# Shaping a minibinder for a bacterial DUF2493 protein

The target is a bacterial DUF2493 domain-containing protein: MPARVIVAGSRSFNDGAHLAWSLDRLLARLDQETIILSGGARGADTLGERYAVDRGLSLMREPADWDRYGRAAGMIRNQHMSFLASHLVAFWDGTSPGTRAMIEIARNDRLQVRVVPT

The starting design is an 81-residue minibinder: QQFRLGLSFILAFGDLVEDPEEFAKRLEEFFKRAENLNFDDYMAKVDEFLEDVPDPDYREAMRKLFKAYYERQEELKARRQ

In silico complex, binder last:
Amino acid sequence: MPARVIVAGSRSFNDGAHLAWSLDRLLARLDQETIILSGGARGADTLGERYAVDRGLSLMREPADWDRYGRAAGMIRNQHMSFLASHLVAFWDGTSPGTRAMIEIARNDRLQVRVVPT
Amino acid sequence: QQFRLGLSFILAFGDLVEDPEEFAKRLEEFFKRAENLNFDDYMAKVDEFLEDVPDPDYREAMRKLFKAYYERQEELKARRQ
């Protein structure tokens, strides 16, 4: 069974080298085929997508449907990803509320969570 | 304490339902009755639960979430064996 790793973080996160270094270390230790899950937002989500492309990994995108669900769209999307995933890697500055919510959902669902301080 | 059953669904949909407390109670009853069902019987119960959700967009979103939850629980059971 492949590992399904959510890559999330703030929309302002732009350090692709830091993200790639962090994910390379995690994936080297998983001893599993890996699928990257992305919420499709700017910042960490987008950099995680680029990482998947650059490394030839499978990528699943789950963008939020803001038009249909308004303010709830992000939480609906995050909860769906959490049910699909085994791991979360979050690039978090300690303040972004969207990233905090993703972390809380993943912990509630007992995913393996790695928070990378930014 | 014991009211964490269905928390994931309440976090996702609590602002979209007319009565979140009633929704939470219906969820608890649903998961009790849906315990140990196979996929087809589980999804039939999901569709029955969703009859009270008139908006087709919300119904679709909830259905996808119920399906993902079932698949996750089945994966977790398989790992224990």

The site is a largely helical face of the target. The binder's helix 1 runs past target A72, I76, Q79, F83, N108 and D109, while its helix 4 stretches from target R68 and Y69 to H80, F83 and beyond. Every structure and binding outcome here is a computer prediction, with nothing measured. Each variant is compared with the parent sequence, the best design so far, and all swaps are in the binder.

## Helix 1 and the loop before it

Does L7->A make the binder stick better? No, predicted binding stays roughly where it was. Binder L7 only grazes target N108, and alanine makes no lasting contact, so the leucine seems to contribute little. Binder S8 also drops its hydrogen bond to target Q79, at no evident cost. The parent sequence stands.

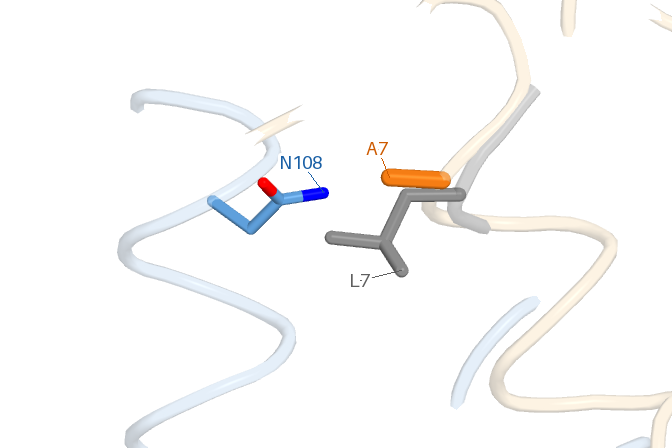
L7->A beside target N108, with the old side chain in gray, the new one in orange and target residues in blue. Here and below, any dashes link polar atoms that lie close in one sampled model; some don't hold up in repeat predictions, and the text doesn't count them.

Is complex formation favored or disfavored by A12->V? Favored, in the prediction. Alanine rests against target I76, whereas valine also reaches M75 and Q79. Its extra methyl groups probably fill space on this partly greasy surface, outweighing a lost contact between binder F9 and target F83. V12 joins the parent sequence.

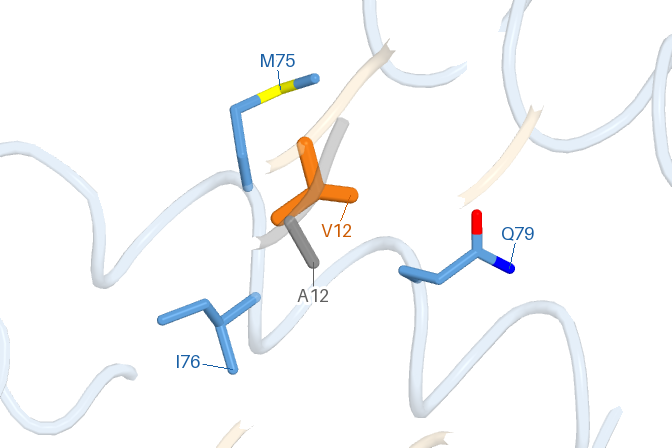
A12->V with target M75, I76 and Q79.

Is this a worse binder after R4->Y/V12->L? Yes, it is predicted to bind worse. Tyrosine removes a positive charge near target R110, but gives up the arginine's packing there and its backbone hydrogen bond to target N108. Leucine touches the same residues as valine, while binder S8 loses its hydrogen bonds to target N108 and D109. The larger side chain may be nudging helix 1 out of place, though either swap could be responsible. Neither is kept.

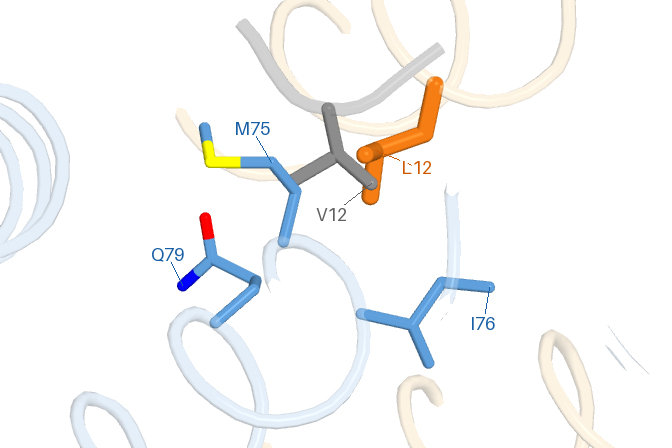
V12->L with target M75, I76 and Q79.

Would you expect S8->K/F13->H to destabilize the complex? Yes, severely, according to the model. Serine hydrogen-bonds to target Q79, N108 and D109, but lysine finds no stable partner. Histidine leaves target I76, where phenylalanine sat, and merely brushes target R71. With a polar and a hydrophobic contact site both disturbed, the binder shifts position, and the variant is dropped.

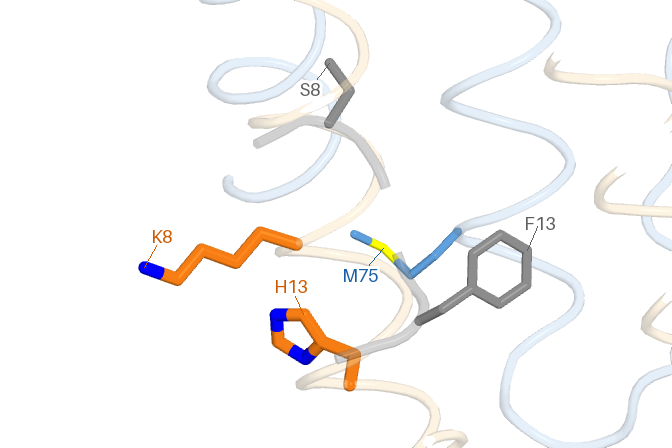
S8->K/F13->H near target M75, with the old binder laid onto the new pose.

## Helix 4 and the edges of the site

What is E60->Q/Y69->F likely to do to binding? Likely nothing. Glutamine trades the salt bridge with target R68 for a hydrogen bond, and binder position 69 leans on target F83 with or without its hydroxyl. A neutral polar group and a plain ring appear to be adequate substitutes, but the parent sequence is unchanged.

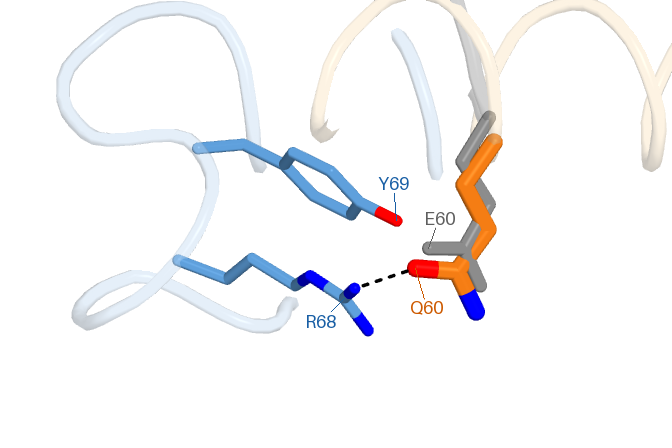
E60->Q with target R68 and Y69.

Is R4->E/K64->L a variant you would regret ordering? No, predicted binding improves. Binder R4 sits close to the like charge of target R110, and glutamate turns that into a salt bridge. On helix 4, lysine hardly meets target H80, whereas leucine settles against its ring. Both changes make chemical sense, and their shares of the gain cannot be separated. Both are carried forward.

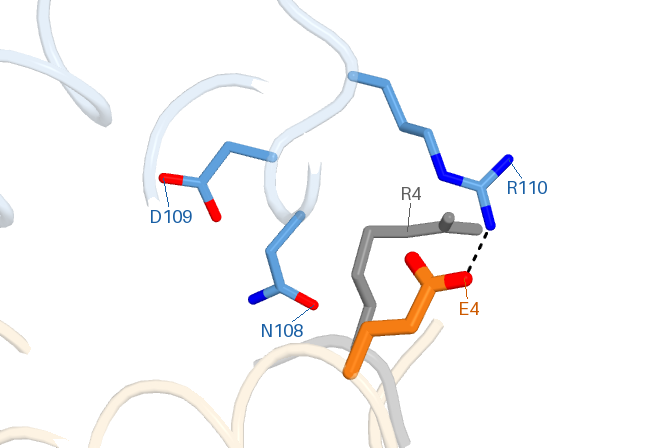
R4->E with target N108, D109 and R110.

## Helix 2

Does F23->L tighten the binder's hold? No, it is predicted to weaken it. Neither side chain has a lasting contact with the target, so the interface does not explain this. The phenylalanine may support the binder's own fold, and it stays.

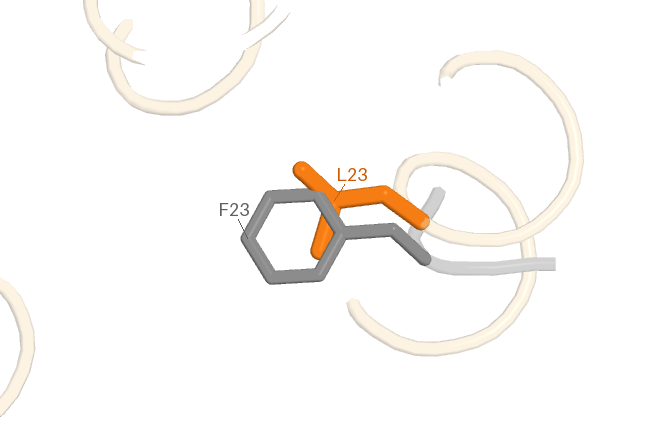
F23->L, with no target residue close enough to be drawn.

## Along helices 1 and 4

Does L7->Y/L11->N favor or disfavor complex formation? The model says it favors it. Tyrosine lies against target N108, which leucine only grazed, plausibly because a broad ring suits a flat amide. Position 11 stays at the fringe, with leucine skimming target M75 and asparagine skimming M75 and I105. The gain belongs to the pair, and comes even though binder E4 loses its salt bridge to target R110. Both swaps enter the parent sequence.

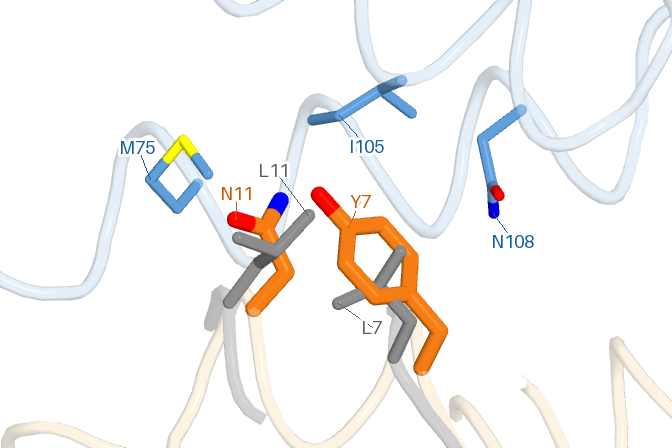
L7->Y/L11->N with target M75, I105 and N108.

Is the binder any worse after E28->L/D57->A? No, it is predicted to bind about the same. Position 28, on helix 2, stays clear of the target. Alanine at 57 gives up aspartate's packing and salt bridge with target R68 but still touches target Y69. That bridge looks dispensable, perhaps because binder E60 also pairs with R68. The swaps are not adopted.

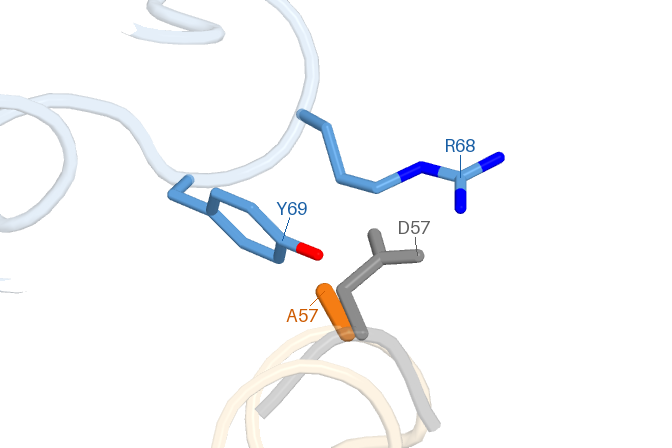
D57->A with target R68 and Y69.

Would S8->K alone destabilize the complex? Yes, the predicted loss is large. This time lysine does find partners, forming a salt bridge with target D109 and a hydrogen bond to the backbone of N108. But serine's hydrogen bond to target Q79 goes, and binder Y7 and F9 come away from target N108 and F83. The spot probably needs a short polar side chain that lets the helix sit close, so S8 remains.

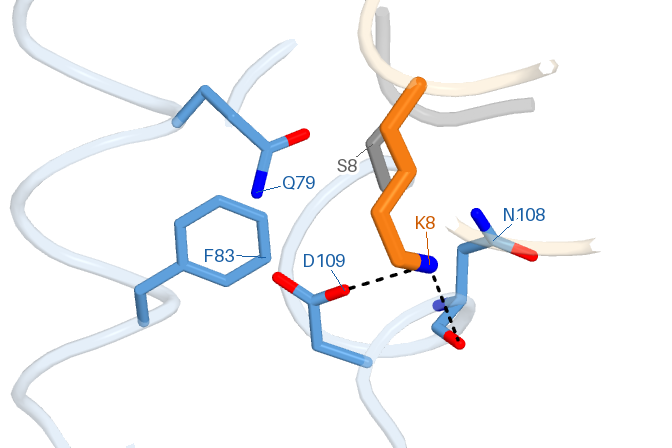
S8->K with target Q79, F83, N108 and D109.

What is F13->L/Y58->F likely to do? Likely diminish binding, and by a lot. Leucine fails to hold the contact that binder F13 makes with target I76, and binder S8 loses its packing on target Q79 and F83 and its hydrogen bond to D109. Position 58 still meets target Y69 without its hydroxyl. The contacts point toward position 13, though the swaps are not tested apart. Both are discarded.

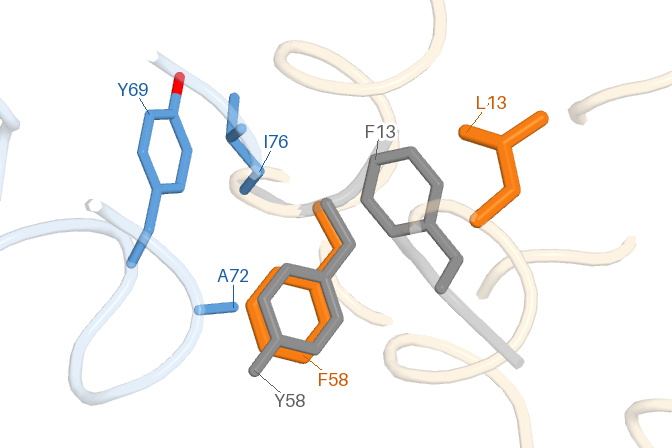
F13->L/Y58->F with target Y69, A72 and I76.

## The surface around target I76, H80 and F83

Would you regret ordering E60->D/A68->I? Probably, since predicted binding falls sharply. Aspartate preserves the salt bridge with target R68. Isoleucine keeps alanine's contact with target F83 and extends to H80, but binder L64 loses its own place on H80. Crowding at position 68 is a plausible cause, although the shorter acid may contribute. The parent sequence stands.

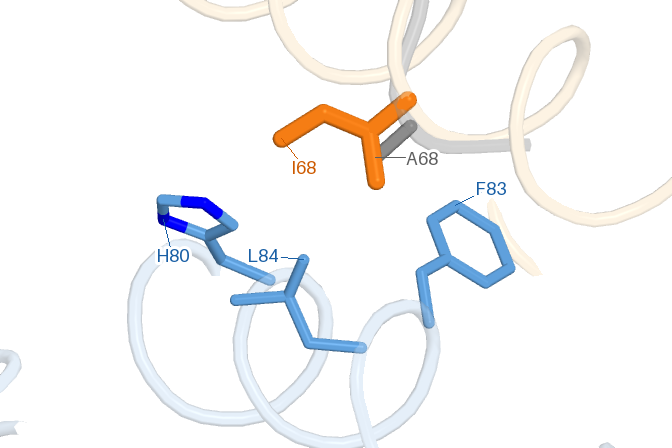
A68->I with target H80, F83 and L84.

Does N11->S/L64->F help the binder stick? No, modelled binding is much worse. Serine, like asparagine, barely reaches the target. Phenylalanine lies on target H80 as leucine did, while binder F9 loses touch with target F83. The ring may be too bulky here, but the contacts do not clearly account for so large a drop. Neither swap is kept.

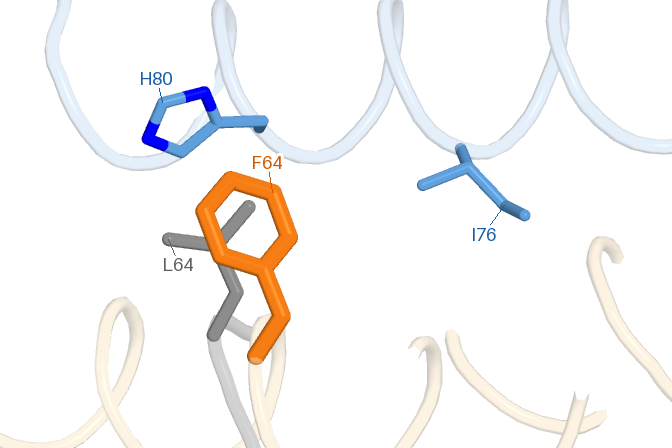
L64->F with target I76 and H80.

Is complex formation favored by D57->A/L65->S? It is strongly disfavored in the prediction, and the model cannot place the binder with confidence. In the parent sequence, D57 pairs with target R68 and L65 nestles among target Q79, H80 and F83. Since D57->A was tolerated earlier alongside E28->L, suspicion falls on L65->S: a small polar serine would leave that patch uncovered. The variant is dropped.

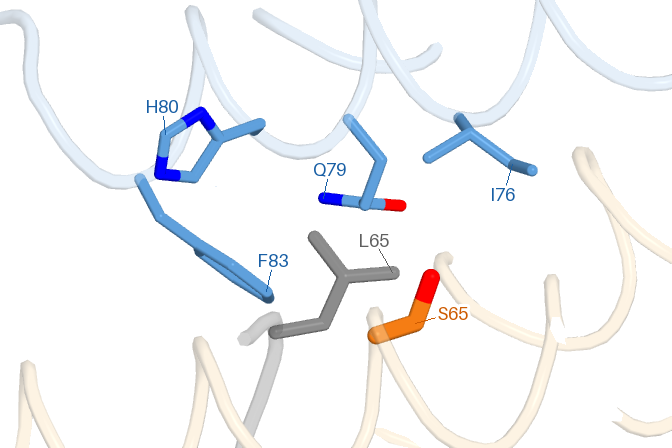
L65->S with target I76, Q79, H80 and F83.

Does F13->M/L64->H make a worse binder? Yes, predicted binding declines. Methionine, like leucine and histidine before it, fails to keep position 13 on target I76. Histidine at 64 only brushes target H80, and binder Y7 and S8 lose packing contacts as well. Each swap gives up a hydrophobic contact, so both may contribute. The parent sequence is retained.

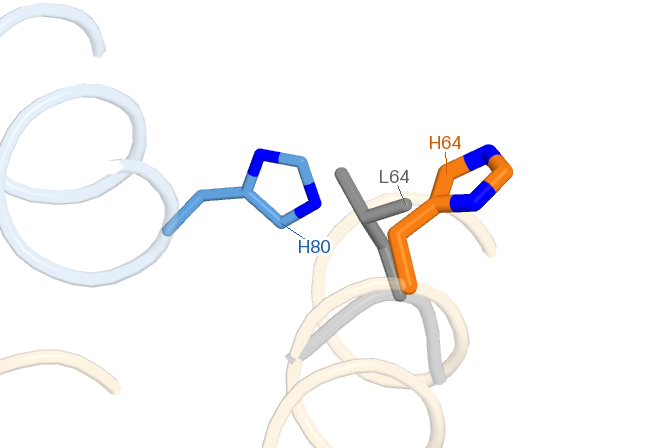
L64->H beside target H80.

Would you expect L64->R/L65->F to destabilize the complex? Yes, the model has it greatly destabilized. Arginine replaces leucine's packing on target H80 with a hydrogen bond, and adds a salt bridge to target E62. Phenylalanine keeps target Q79 and F83 but exchanges H80 for I76, while binder R72 loses its hydrogen bond to the backbone of target A85. The new contacts apparently cannot make up for the fit of the paired leucines, which stay.

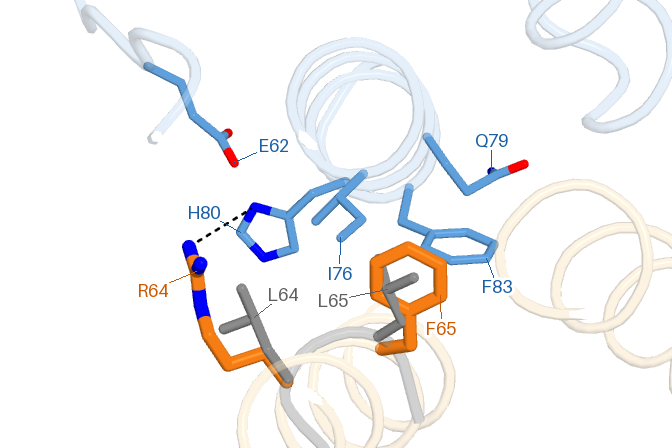
L64->R/L65->F with target E62, I76, Q79, H80 and F83.

## The whole interface

The best design carries R4->E/L7->Y/L11->N/A12->V/K64->L: QQFELGYSFINVFGDLVEDPEEFAKRLEEFFKRAENLNFDDYMAKVDEFLEDVPDPDYREAMRLLFKAYYERQEELKARRQ

It is predicted to bind far better than the starting design, with a confidently modelled interface that also includes a salt bridge from binder E75 to target R4.

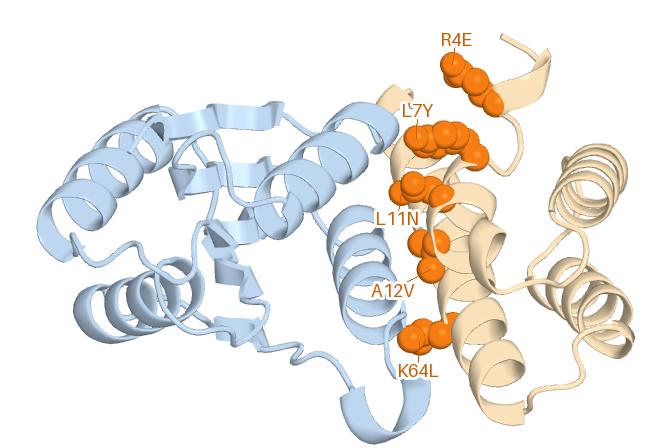
The final complex, with the target in pale blue, the binder in pale orange and the side chains that differ from the start as orange spheres.

## What this target wants

On the binder's helix 1, the predictions favor a small hydrogen-bonding serine at 8, facing target Q79, N108 and D109, and a valine at 12, against target M75, I76 and Q79. These positions have the most direct evidence, from single swaps. Phenylalanine at 13 appears to supply the reach to target I76. Tyrosine at 7 with asparagine at 11 is favored as a pair.

On helix 4, they favor leucines at 64 and 65 over target H80 and its neighbors, with a small alanine at 68. Binder F9, Y69 and R72 complete the cover of target F83. Charge pairs at the edges seem more flexible: the binder can give up the bridge to target R68 from either 57 or 60, and E4, which arrives together with L64, does not always keep its bridge to target R110.

The predictions argue against lysine at 8 and against leucine at 23, even though that position is off the interface. From combined swaps, they also caution against replacing F13, enlarging 12 beyond valine, adding bulk at 68, or putting polar or aromatic side chains at 64 and 65. On this surface, a close fit seems to count for more than an extra salt bridge.